The target here is a Gfo/Idh/MocA-like oxidoreductase N-terminal domain-containing protein, and the sequence shown may be only one domain of it. The binder is a minibinder of 63 residues.

Target sequence: MKKMKEITVAIIGCGRIAQRHAQHINNTEGLNLVAVCDIDENKAKELGAEYSVPHIKNAGDLFKIEDIDVVAICTPNGHHAEHSISALKAGKHVLCEKPMAISVHDCGEMIKTAEKYNKRLFVIKQNRFNPPVAAVKKAIEEIN

Starting binder sequence: PRGRLIRRLQRLARQAPTREDYIALLLAVVEARFALEDGEDPDGVEFSSPEMAATVERYRAMQ

A model of the two together, with the target as the first chain:
């Protein structure tokens, strides 16, 4: 019986919410936390030590790591689009902390990038948010 | 009783036919674990990602 290869996950943004992401990734069979990243090296070092994974300061260096399948975006809200787009362009799937982005324009760019690079964009939200991905795609299709 | 969806998604993920479905199902588990930690009903999660929700619904319909 053939097993599916583990899904490797890296976290960008080692603030308060990152601990919860790391815990839930570590507790999910089939997911493997492999690196953590923050421009504040002390935050990255602390989280990395807790989960026994490498810490990285520069997000660009993280995106160059071939063996990362998914990047979890836990940075401040204003950086979600920037980091998500860079990860998607680097061939990584994205798990983005709510909100998806701070503007409709940025959300649209994230969706277009995911489609262009054939990668998936996932958003974790509270129940009151309903991400517009399907609605945006449908509206685009109906215009053509 | 609580966490039934998490256990079901884990089982379905082991049998996922594609890596993309495997990713979606495992990340759905993560979202359900957030709900459980927050004291919400993990079995009542409405997944925020349309791709994740569609994948979960497809596997529910296979029962």
């Amino acid at each position: 019986m053939k097993k599916m290869k583990e899904i490797t996950v890296a976290i960008i943004g080692c603030g308060r919410i990152a601990q919860r992401h790391a815990q839930h990734i570590n507790n999910t069979e089939g997911l493997n936390l492999v690196a953590v990243c923050d421009i504040d090296e002390n935050k990255a070092k602390e989280l990395g030590a807790e989960y026994s994974v490498p810490h990285i300061k520069n997000a660009g260096d993280l995106f160059k790591i071939e063996d990362i399948d998914v990047v979890a975006i836990c940075t401040p809200n204003g950086h979600h689009a920037e980091h998500s787009i860079s990860a998607l362009k680097a061939g990584k799937h994205v798990l983005c902390e709510k909100p998806m982005a701070i503007s409709v324009h940025d959300c649209g760019e994230m969706i277009k990038t995911a489609e262009k690079y054939n990668k998936r964009l996932f958003v974790i939200k509270q129940n009151r948010f309903n991400p517009p991905v399907a609605a945006v795609k449908k509206a685009i299709e109906e215009i053509n | 009783p609580r966490g039934r969806l998490i256990r079901r998604l884990q089982r379905l993920a082991r049998q996922a036919p594609t890596r993309e479905d495997y990713i979606a199902l495992l990340l759905a588990v993560v979202e359900a674990r957030f709900a459980l930690e927050d004291g919400e009903d993990p079995d009542g999660v409405e997944f925020s990602s349309p791709e994740m929700a569609a994948t979960v619904e497809r596997y529910r319909a296979m029962q």

The starting binder lays its second helix across the target, with help from the first helix, a loop and the third helix. In the middle of helix 2, the binder's Ile23, Leu26, Leu27 and Phe34 cover a largely nonpolar surface that includes the target's Ile7, Leu31, Leu95, Phe122 and Ile124. Charged binder residues work around this core: Arg14 pairs with the target's Glu29, Arg19 with Asp69, Asp21 with Arg120, and Glu37 and Asp38 with Arg20. Near the third helix, the binder's Ser49 and Met52 rest against Phe122.

All the structures and binding effects described here are computed estimates, and only experiments could confirm them. Each variant is compared with the parent sequence, meaning the most favorable version so far. When a variant replaces the parent, all its changes are carried forward together.

The first variant has arginine in place of Glu20 and aspartate in place of Leu26, both on helix 2. The predicted binding verdict is much worse, so the parent sequence stays. In the parent, Glu20 lies against the target's Arg120 and bonds to it through its own backbone, while Leu26 packs against Thr28, Gly30 and Leu31. The model finds no dependable placement for either new side chain. Charge is a likely reason: arginine would face another arginine, and aspartate would bring a charge to a mostly nonpolar spot.

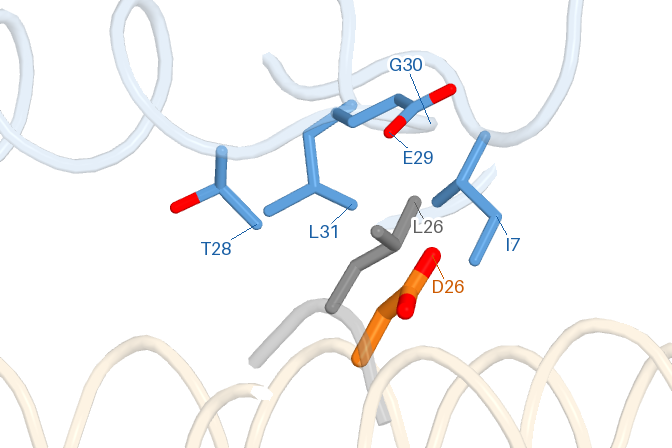
Aspartate (orange) in place of the binder's Leu26 (gray), near the target's Ile7, Thr28, Glu29, Gly30 and Leu31 (blue). Each close-up shows one of several predicted models, with close polar atoms joined by dashes; only those that persist from model to model count as bonds in the text.

The next variant has leucine in place of Arg8, on helix 1, and glutamine in place of Tyr22, on helix 2. Its predicted affinity for the target rises relative to the parent sequence, and it becomes the new parent. Tyr22 packs on the target's Met4 and Ile7. Gln22 gives up Met4, stays against Ile7 and gains a side-chain hydrogen bond to the backbone of Lys5. That polar contact may account for some of the gain. Residue 8 has no steady target contact before or after, so the contacts don't show what leucine contributes.

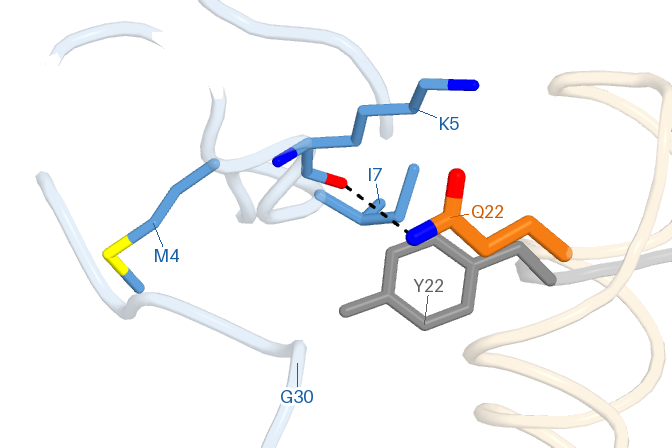
Glutamine in place of the binder's Tyr22, near the target's Met4, Lys5, Ile7 and Gly30.

Now take isoleucine in place of Ala35, near the end of helix 2, and serine in place of Glu40, in the loop that follows. The interaction made by this variant is predicted to lose strength against the parent sequence, which is kept. Neither original residue has a steady target contact. Ile35 only grazes the target's Arg128, and Ser40 touches nothing. Elsewhere, the binder's Asp21 even gains a salt bridge with Arg120, so the contacts leave the loss unexplained.

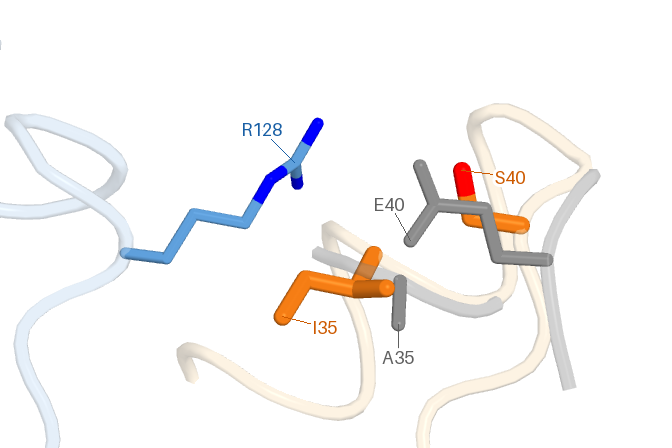
Serine in place of Glu40 and isoleucine in place of Ala35 in the binder, near the target's Arg128, with the old binder laid onto the new pose.

Next come lysine in place of Gln22 and tyrosine in place of Phe34, both on helix 2. With these changes, the binder is predicted to be neither tighter nor weaker, and the parent sequence stays. Tyr34 keeps Phe34's packing on the target's Arg20, His21, His24 and Ile124. It also reaches Gln126 and forms hydrogen bonds with His21, Gln126 and the backbone of Arg20 and His21. Lys22 still packs on Ile7 but loses the hydrogen bond to Lys5's backbone. Perhaps the polar gains at one position offset the polar loss at the other.

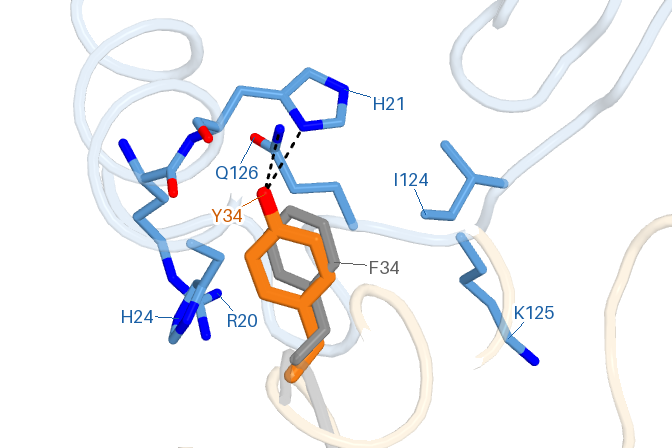
Tyrosine in place of the binder's Phe34, near the target's Arg20, His21, His24, Ile124, Lys125 and Gln126.

Another variant has glutamine in place of Phe34 and valine in place of Ser49, which sits in the loop before helix 3. Introduced into the parent sequence, this pair produces a large predicted loss in binding, and neither change is kept. Gln34 hydrogen-bonds to the target's His21 and packs on His24, but no longer covers Arg20 or Ile124. Val49 loses both the packing on Phe122 and the hydrogen bond to Val123's backbone. The whole binder also shifts. Glutamine's lack of an aromatic ring is a plausible part of the problem, though the two changes can't be separated.

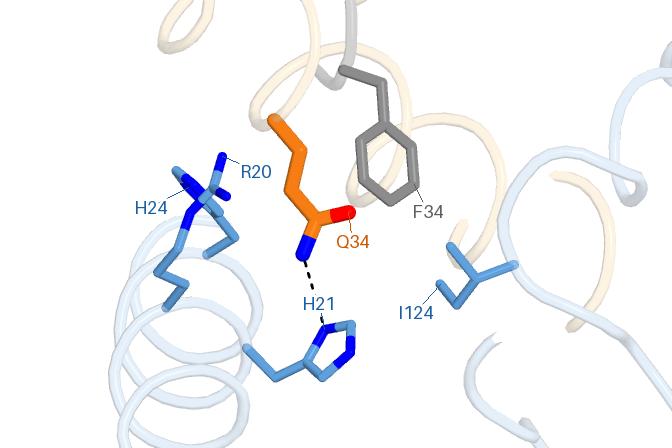
Glutamine in place of the binder's Phe34, near the target's Arg20, His21, His24 and Ile124, with the old binder laid onto the new pose.

The same loop position changes again in a variant with glycine in place of Ser49 and arginine in place of Gln22. Its affinity probably sinks below that of the parent sequence, by this prediction, and the parent stays. Arg22 packs on the target's Lys5 and Ile7 but loses the hydrogen bond to Lys5's backbone. Gly49 loses the contacts with Phe122 and Val123, presumably because it has no side chain to make them. Asp21 gains a salt bridge with Arg120, which doesn't make up the difference.

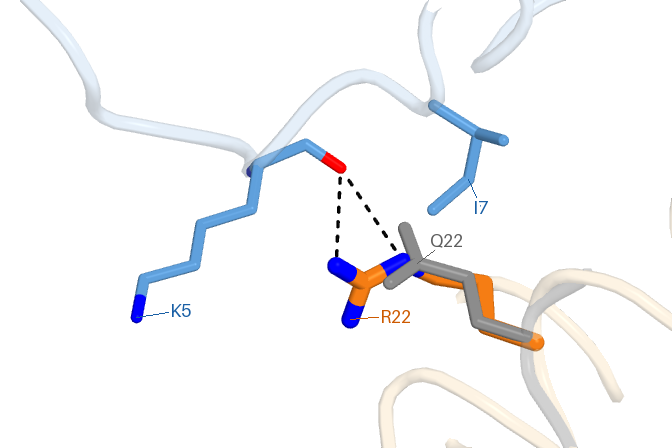
Arginine in place of the binder's Gln22, near the target's Lys5 and Ile7.

Consider phenylalanine in place of Arg19 and tryptophan in place of Gln22, both at the start of helix 2. The predicted binding verdict is worse, and the parent sequence is retained. Arg19 forms a salt bridge with the target's Asp69 and hydrogen bonds to the backbone of Lys5 and Glu6. Phe19 packs on Ile7 and Asp69 but, being uncharged, can't replace that salt bridge. Trp22 spreads over Met4, Lys5, Glu6 and Ile7, yet gives up Gln22's hydrogen bond. Here, wider packing comes with fewer polar contacts.

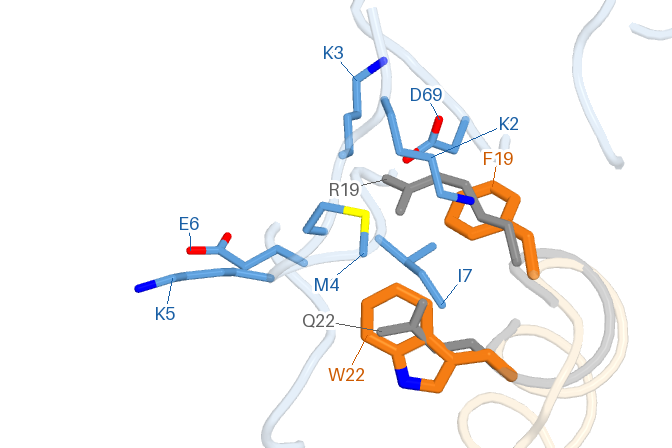
Phenylalanine in place of Arg19 and tryptophan in place of Gln22 in the binder, near the target's Lys2, Lys3, Met4, Lys5, Glu6, Ile7 and Asp69.

Three changes on helix 2 come together next: valine in place of Ile23, tryptophan in place of Phe34 and glutamine in place of Ala35. Predicted affinity falls relative to the parent sequence, which remains. Trp34 keeps all of Phe34's contacts and adds the target's Ile17 and Gln126, while Gln35 just grazes Lys125. Val23 keeps Ile7 and His93 but loses Val70 and Phe122, probably because it is smaller. Farther away, Ser49 loses its packing on Phe122 and Glu51 its packing on Arg120. The contacts don't settle which change costs most.

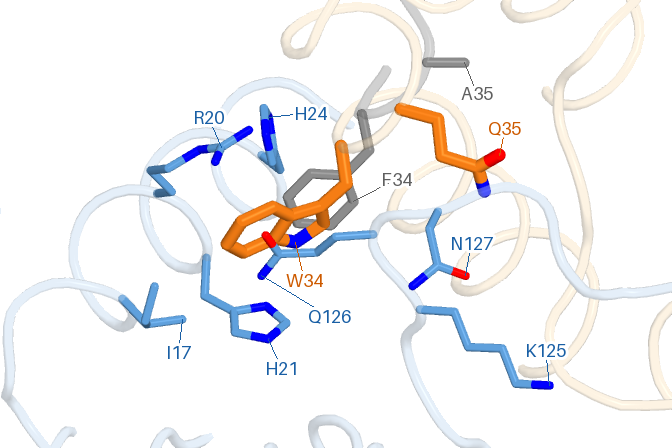
Tryptophan in place of Phe34 and glutamine in place of Ala35 in the binder, near the target's Ile17, Arg20, His21, His24, Lys125, Gln126 and Asn127.

Another triple variant has histidine in place of Ala35, arginine in place of Glu40 and aspartate in place of Glu46, the last two in the loop after helix 2. Its interaction is predicted to be weaker than the parent sequence's, so the parent stays. His35 packs on the target's Lys125, Asp46 grazes Asn127 and Arg128, and Arg40 finds no steady contact. The binder shifts, bringing Leu8 against Ile140 and Leu27 against Val70, while Ser49 and Met52 both leave Phe122. That lost nonpolar packing may matter, but no single change can be blamed.

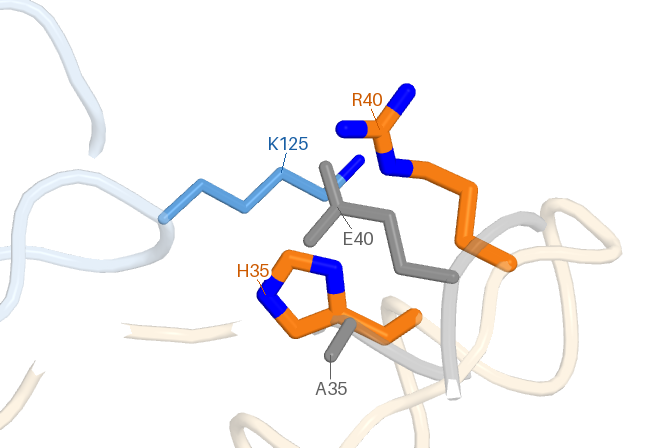
Arginine in place of Glu40 and histidine in place of Ala35 in the binder, near the target's Lys125, with the old binder laid onto the new pose.

Back on helix 2, a variant has alanine in place of Val29 and serine in place of Glu37. With both introduced, the binder is predicted to become tighter, and this pair joins the parent sequence. Ala29 only skims the target's Thr28, where Val29 packed. Ser37 gives up Glu37's salt bridge with Arg20 and its packing on His24, but hydrogen-bonds to both residues. On helix 1, Gln10 now packs on Thr28 and Glu29. The direct contacts look lighter rather than richer, so they don't fully explain the gain.

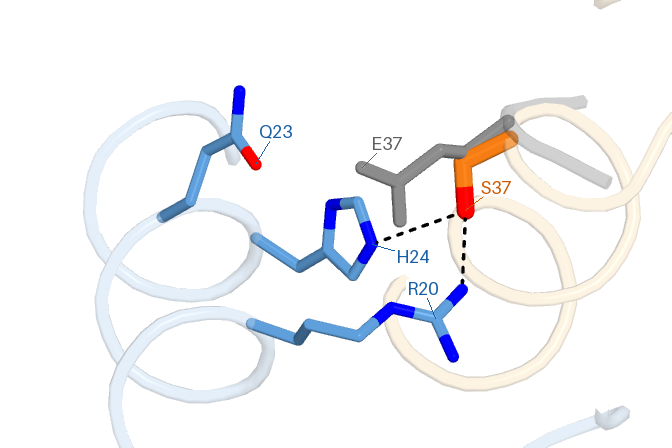
Serine in place of the binder's Glu37, near the target's Arg20, Gln23 and His24.

The next variant has isoleucine in place of Glu31 and threonine in place of Asp38, both on helix 2. Introduced into the parent sequence, these changes produce a predicted loss in binding and are not kept. Ile31 packs on the target's Leu95 and Ile124, but Glu31's hydrogen bond to Lys125's backbone is gone. Thr38 has no steady contact, whereas Asp38 forms a salt bridge with Arg20 and also packs on and hydrogen-bonds to Asn127. Threonine's lack of charge probably contributes. Ile23 also loses Phe122.

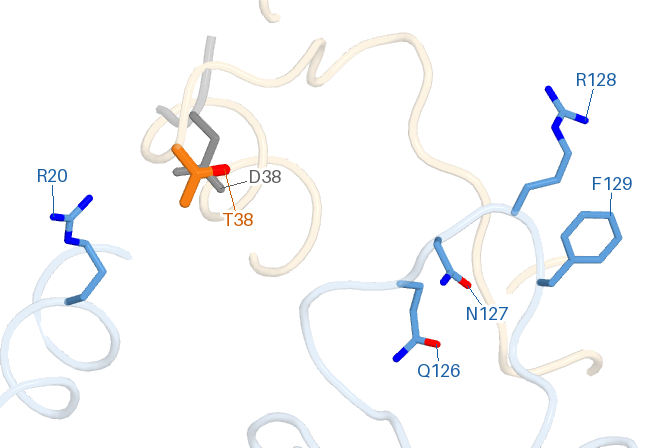
Threonine in place of the binder's Asp38, near the target's Arg20, Gln126, Asn127, Arg128 and Phe129.

Consider aspartate in place of Glu20, isoleucine in place of Leu26 and tyrosine in place of Val30, all on helix 2. This variant's affinity probably sinks far below the parent sequence's, by this prediction, and the parent stays. Asp20 keeps Glu20's contacts with the target's Arg120 and adds a hydrogen bond to His93. Ile26 keeps Ile7 and Leu31 but loses Gly30. Tyr30 packs widely, from His21 to Ile124, and hydrogen-bonds to His21. Meanwhile, Gln10 loses Thr28 and Glu29, and Gln22 loses Ile7. Tyrosine's bulk may disturb these neighbors; more contacts at one position need not mean better predicted binding.

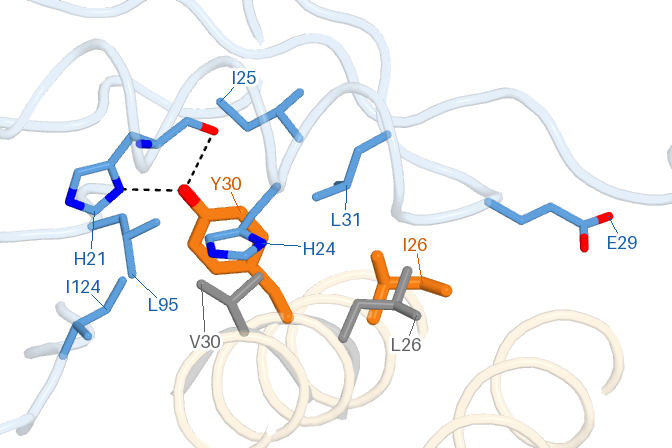
Tyrosine in place of Val30 and isoleucine in place of Leu26 in the binder, near the target's His21, His24, Ile25, Glu29, Leu31, Leu95 and Ile124.

Helix 1 is involved in the next variant, which has asparagine in place of Arg14, tyrosine in place of Glu31 and leucine in place of Ala35. The predicted binding verdict is much worse, and none of the three is kept. Asn14 is neutral and loses the salt bridge with the target's Glu29, a likely contributor. Tyr31 packs on Ile124 and Lys125 without Glu31's hydrogen bond, and Leu35 merely brushes Lys125. The binder shifts as well: Phe47 reaches Val133, but Ile23 leaves Phe122.

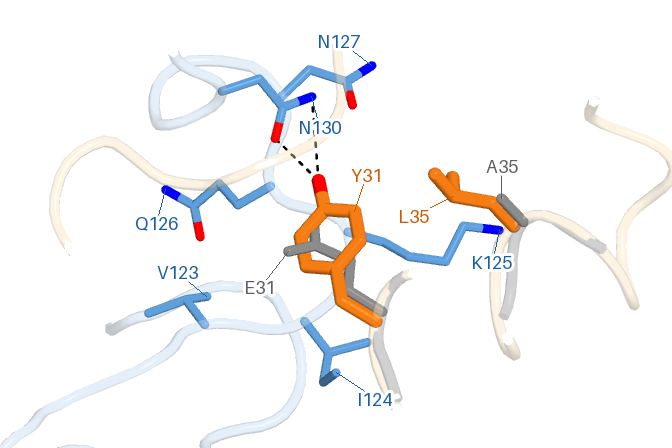
Tyrosine in place of Glu31 and leucine in place of Ala35 in the binder, near the target's Val123, Ile124, Lys125, Gln126, Asn127 and Asn130, with the old binder laid onto the new pose.

Now take glutamate in place of Pro17, in the loop before helix 2, histidine in place of Glu20 and asparagine in place of Ser49. Predicted affinity rises relative to the parent sequence, and all three changes are carried forward. His20 packs on the target's His93 and Arg120, and its side chain hydrogen-bonds to Asn118's backbone. An aromatic side chain that is also polar may suit this spot. Asn49 keeps Ser49's packing on Phe122 and its hydrogen bond to Val123's backbone. Glu17 has no steady contact, and Ile23 loses Phe122, so the source of the gain isn't isolated.

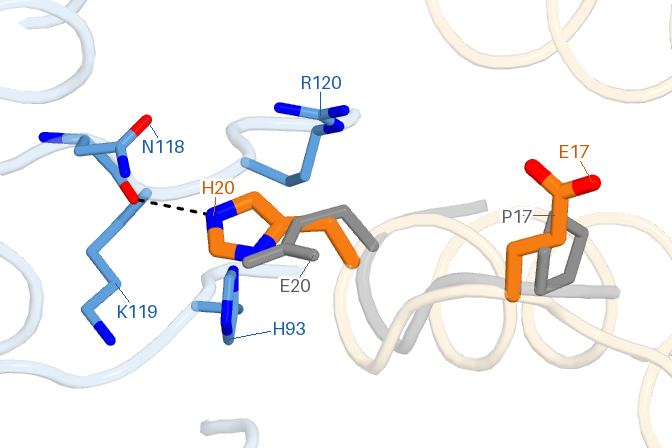
Histidine in place of Glu20 and glutamate in place of Pro17 in the binder, near the target's His93, Asn118, Lys119 and Arg120.

Another variant has glutamine in place of Arg14 and leucine in place of Asp21. The interaction it makes is predicted to lose much of its strength against the parent sequence, which is kept. Gln14 hydrogen-bonds to the target's Glu29 but, being neutral, can't form Arg14's salt bridge, a plausible part of the loss. Leu21 grazes Arg120 much as Asp21 did. The binder shifts, His20 gains contact with Asn118's side of the site, and Met52 leaves Phe122.

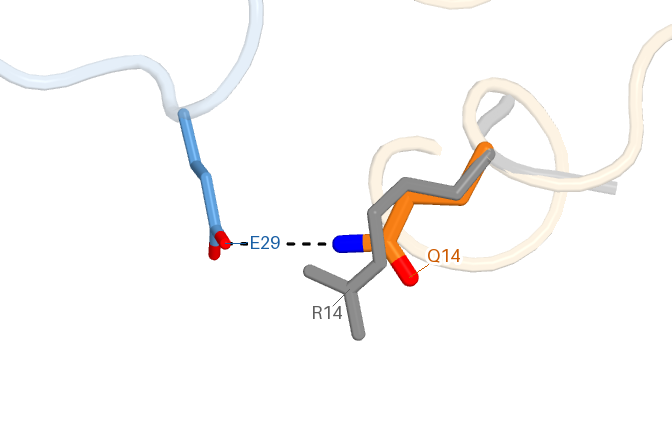
Glutamine in place of the binder's Arg14, near the target's Glu29, with the old binder laid onto the new pose.

Consider leucine in place of Glu31 and alanine in place of Asn49. With these changes, the binder is predicted to become much weaker, and the parent sequence stands. Leu31 packs on the target's Ile124, which Glu31 only skimmed. Ala49 loses the packing on Phe122 and the hydrogen bond to Val123's backbone, probably because its side chain is small and nonpolar. The binder shifts, and new contacts from Asp21 and Ala24 to Arg120, and from Leu27 to Val70, don't rescue the prediction.

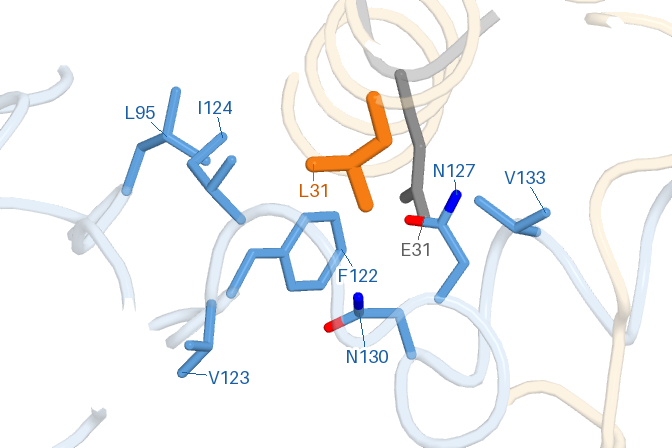
Leucine in place of the binder's Glu31, near the target's Leu95, Phe122, Val123, Ile124, Asn127, Asn130 and Val133.

The overall best is therefore the parent sequence that already carries Leu8, Glu17, His20, Gln22, Ala29, Ser37 and Asn49. It is predicted to bind far better than the starting design.

Final binder sequence: PRGRLIRLLQRLARQAETRHDQIALLLAAVEARFALSDGEDPDGVEFSNPEMAATVERYRAMQ

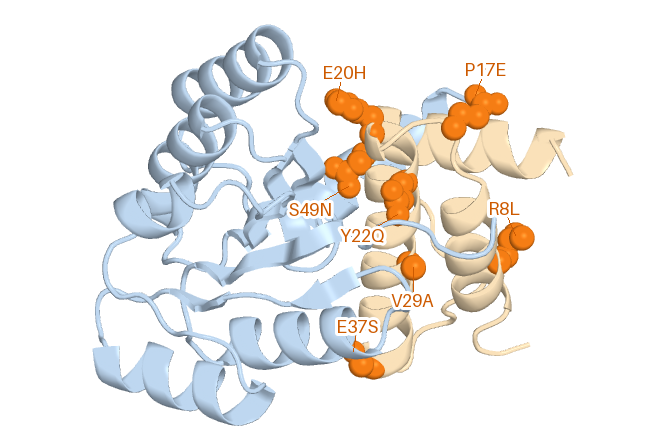
The whole final complex, with the target in pale blue, the binder in pale orange and the side chains that differ from the start as orange spheres.

Taken together, the predictions favor a binder that matches a nonpolar core with well-placed polar and charged groups around it. In the core, they favor Ile23, Leu26, Leu27 and Phe34 on the binder, facing the target's Ile7, Leu31, Leu95, Phe122 and Ile124. Aspartate or isoleucine at 26, valine at 23, and glutamine or tryptophan at 34 all appear in weaker variants, though always with other changes. Tyrosine at 34 looks tolerable, since its variant holds level.

Around the core, positive charge is favored at 14 and 19, facing the target's Glu29 and Asp69, and negative charge at 38, facing Arg20. Neutral replacements at these positions occur only in weaker variants. Position 22 favors glutamine, which can bond to Lys5's backbone; lysine is part of a level variant, arginine and tryptophan of weaker ones. Histidine looks suitable at 20, serine at 37, and serine or asparagine at 49, where valine, glycine and alanine all lose the contacts with Phe122 and Val123.

The predictions also advise caution at 31 and 35. Isoleucine, tyrosine and leucine at 31, and every larger side chain tried at 35, come with weaker predicted binding, even where they add contacts. Because every variant combines changes, these are leanings rather than rules, and testing single changes would be the way to sharpen them.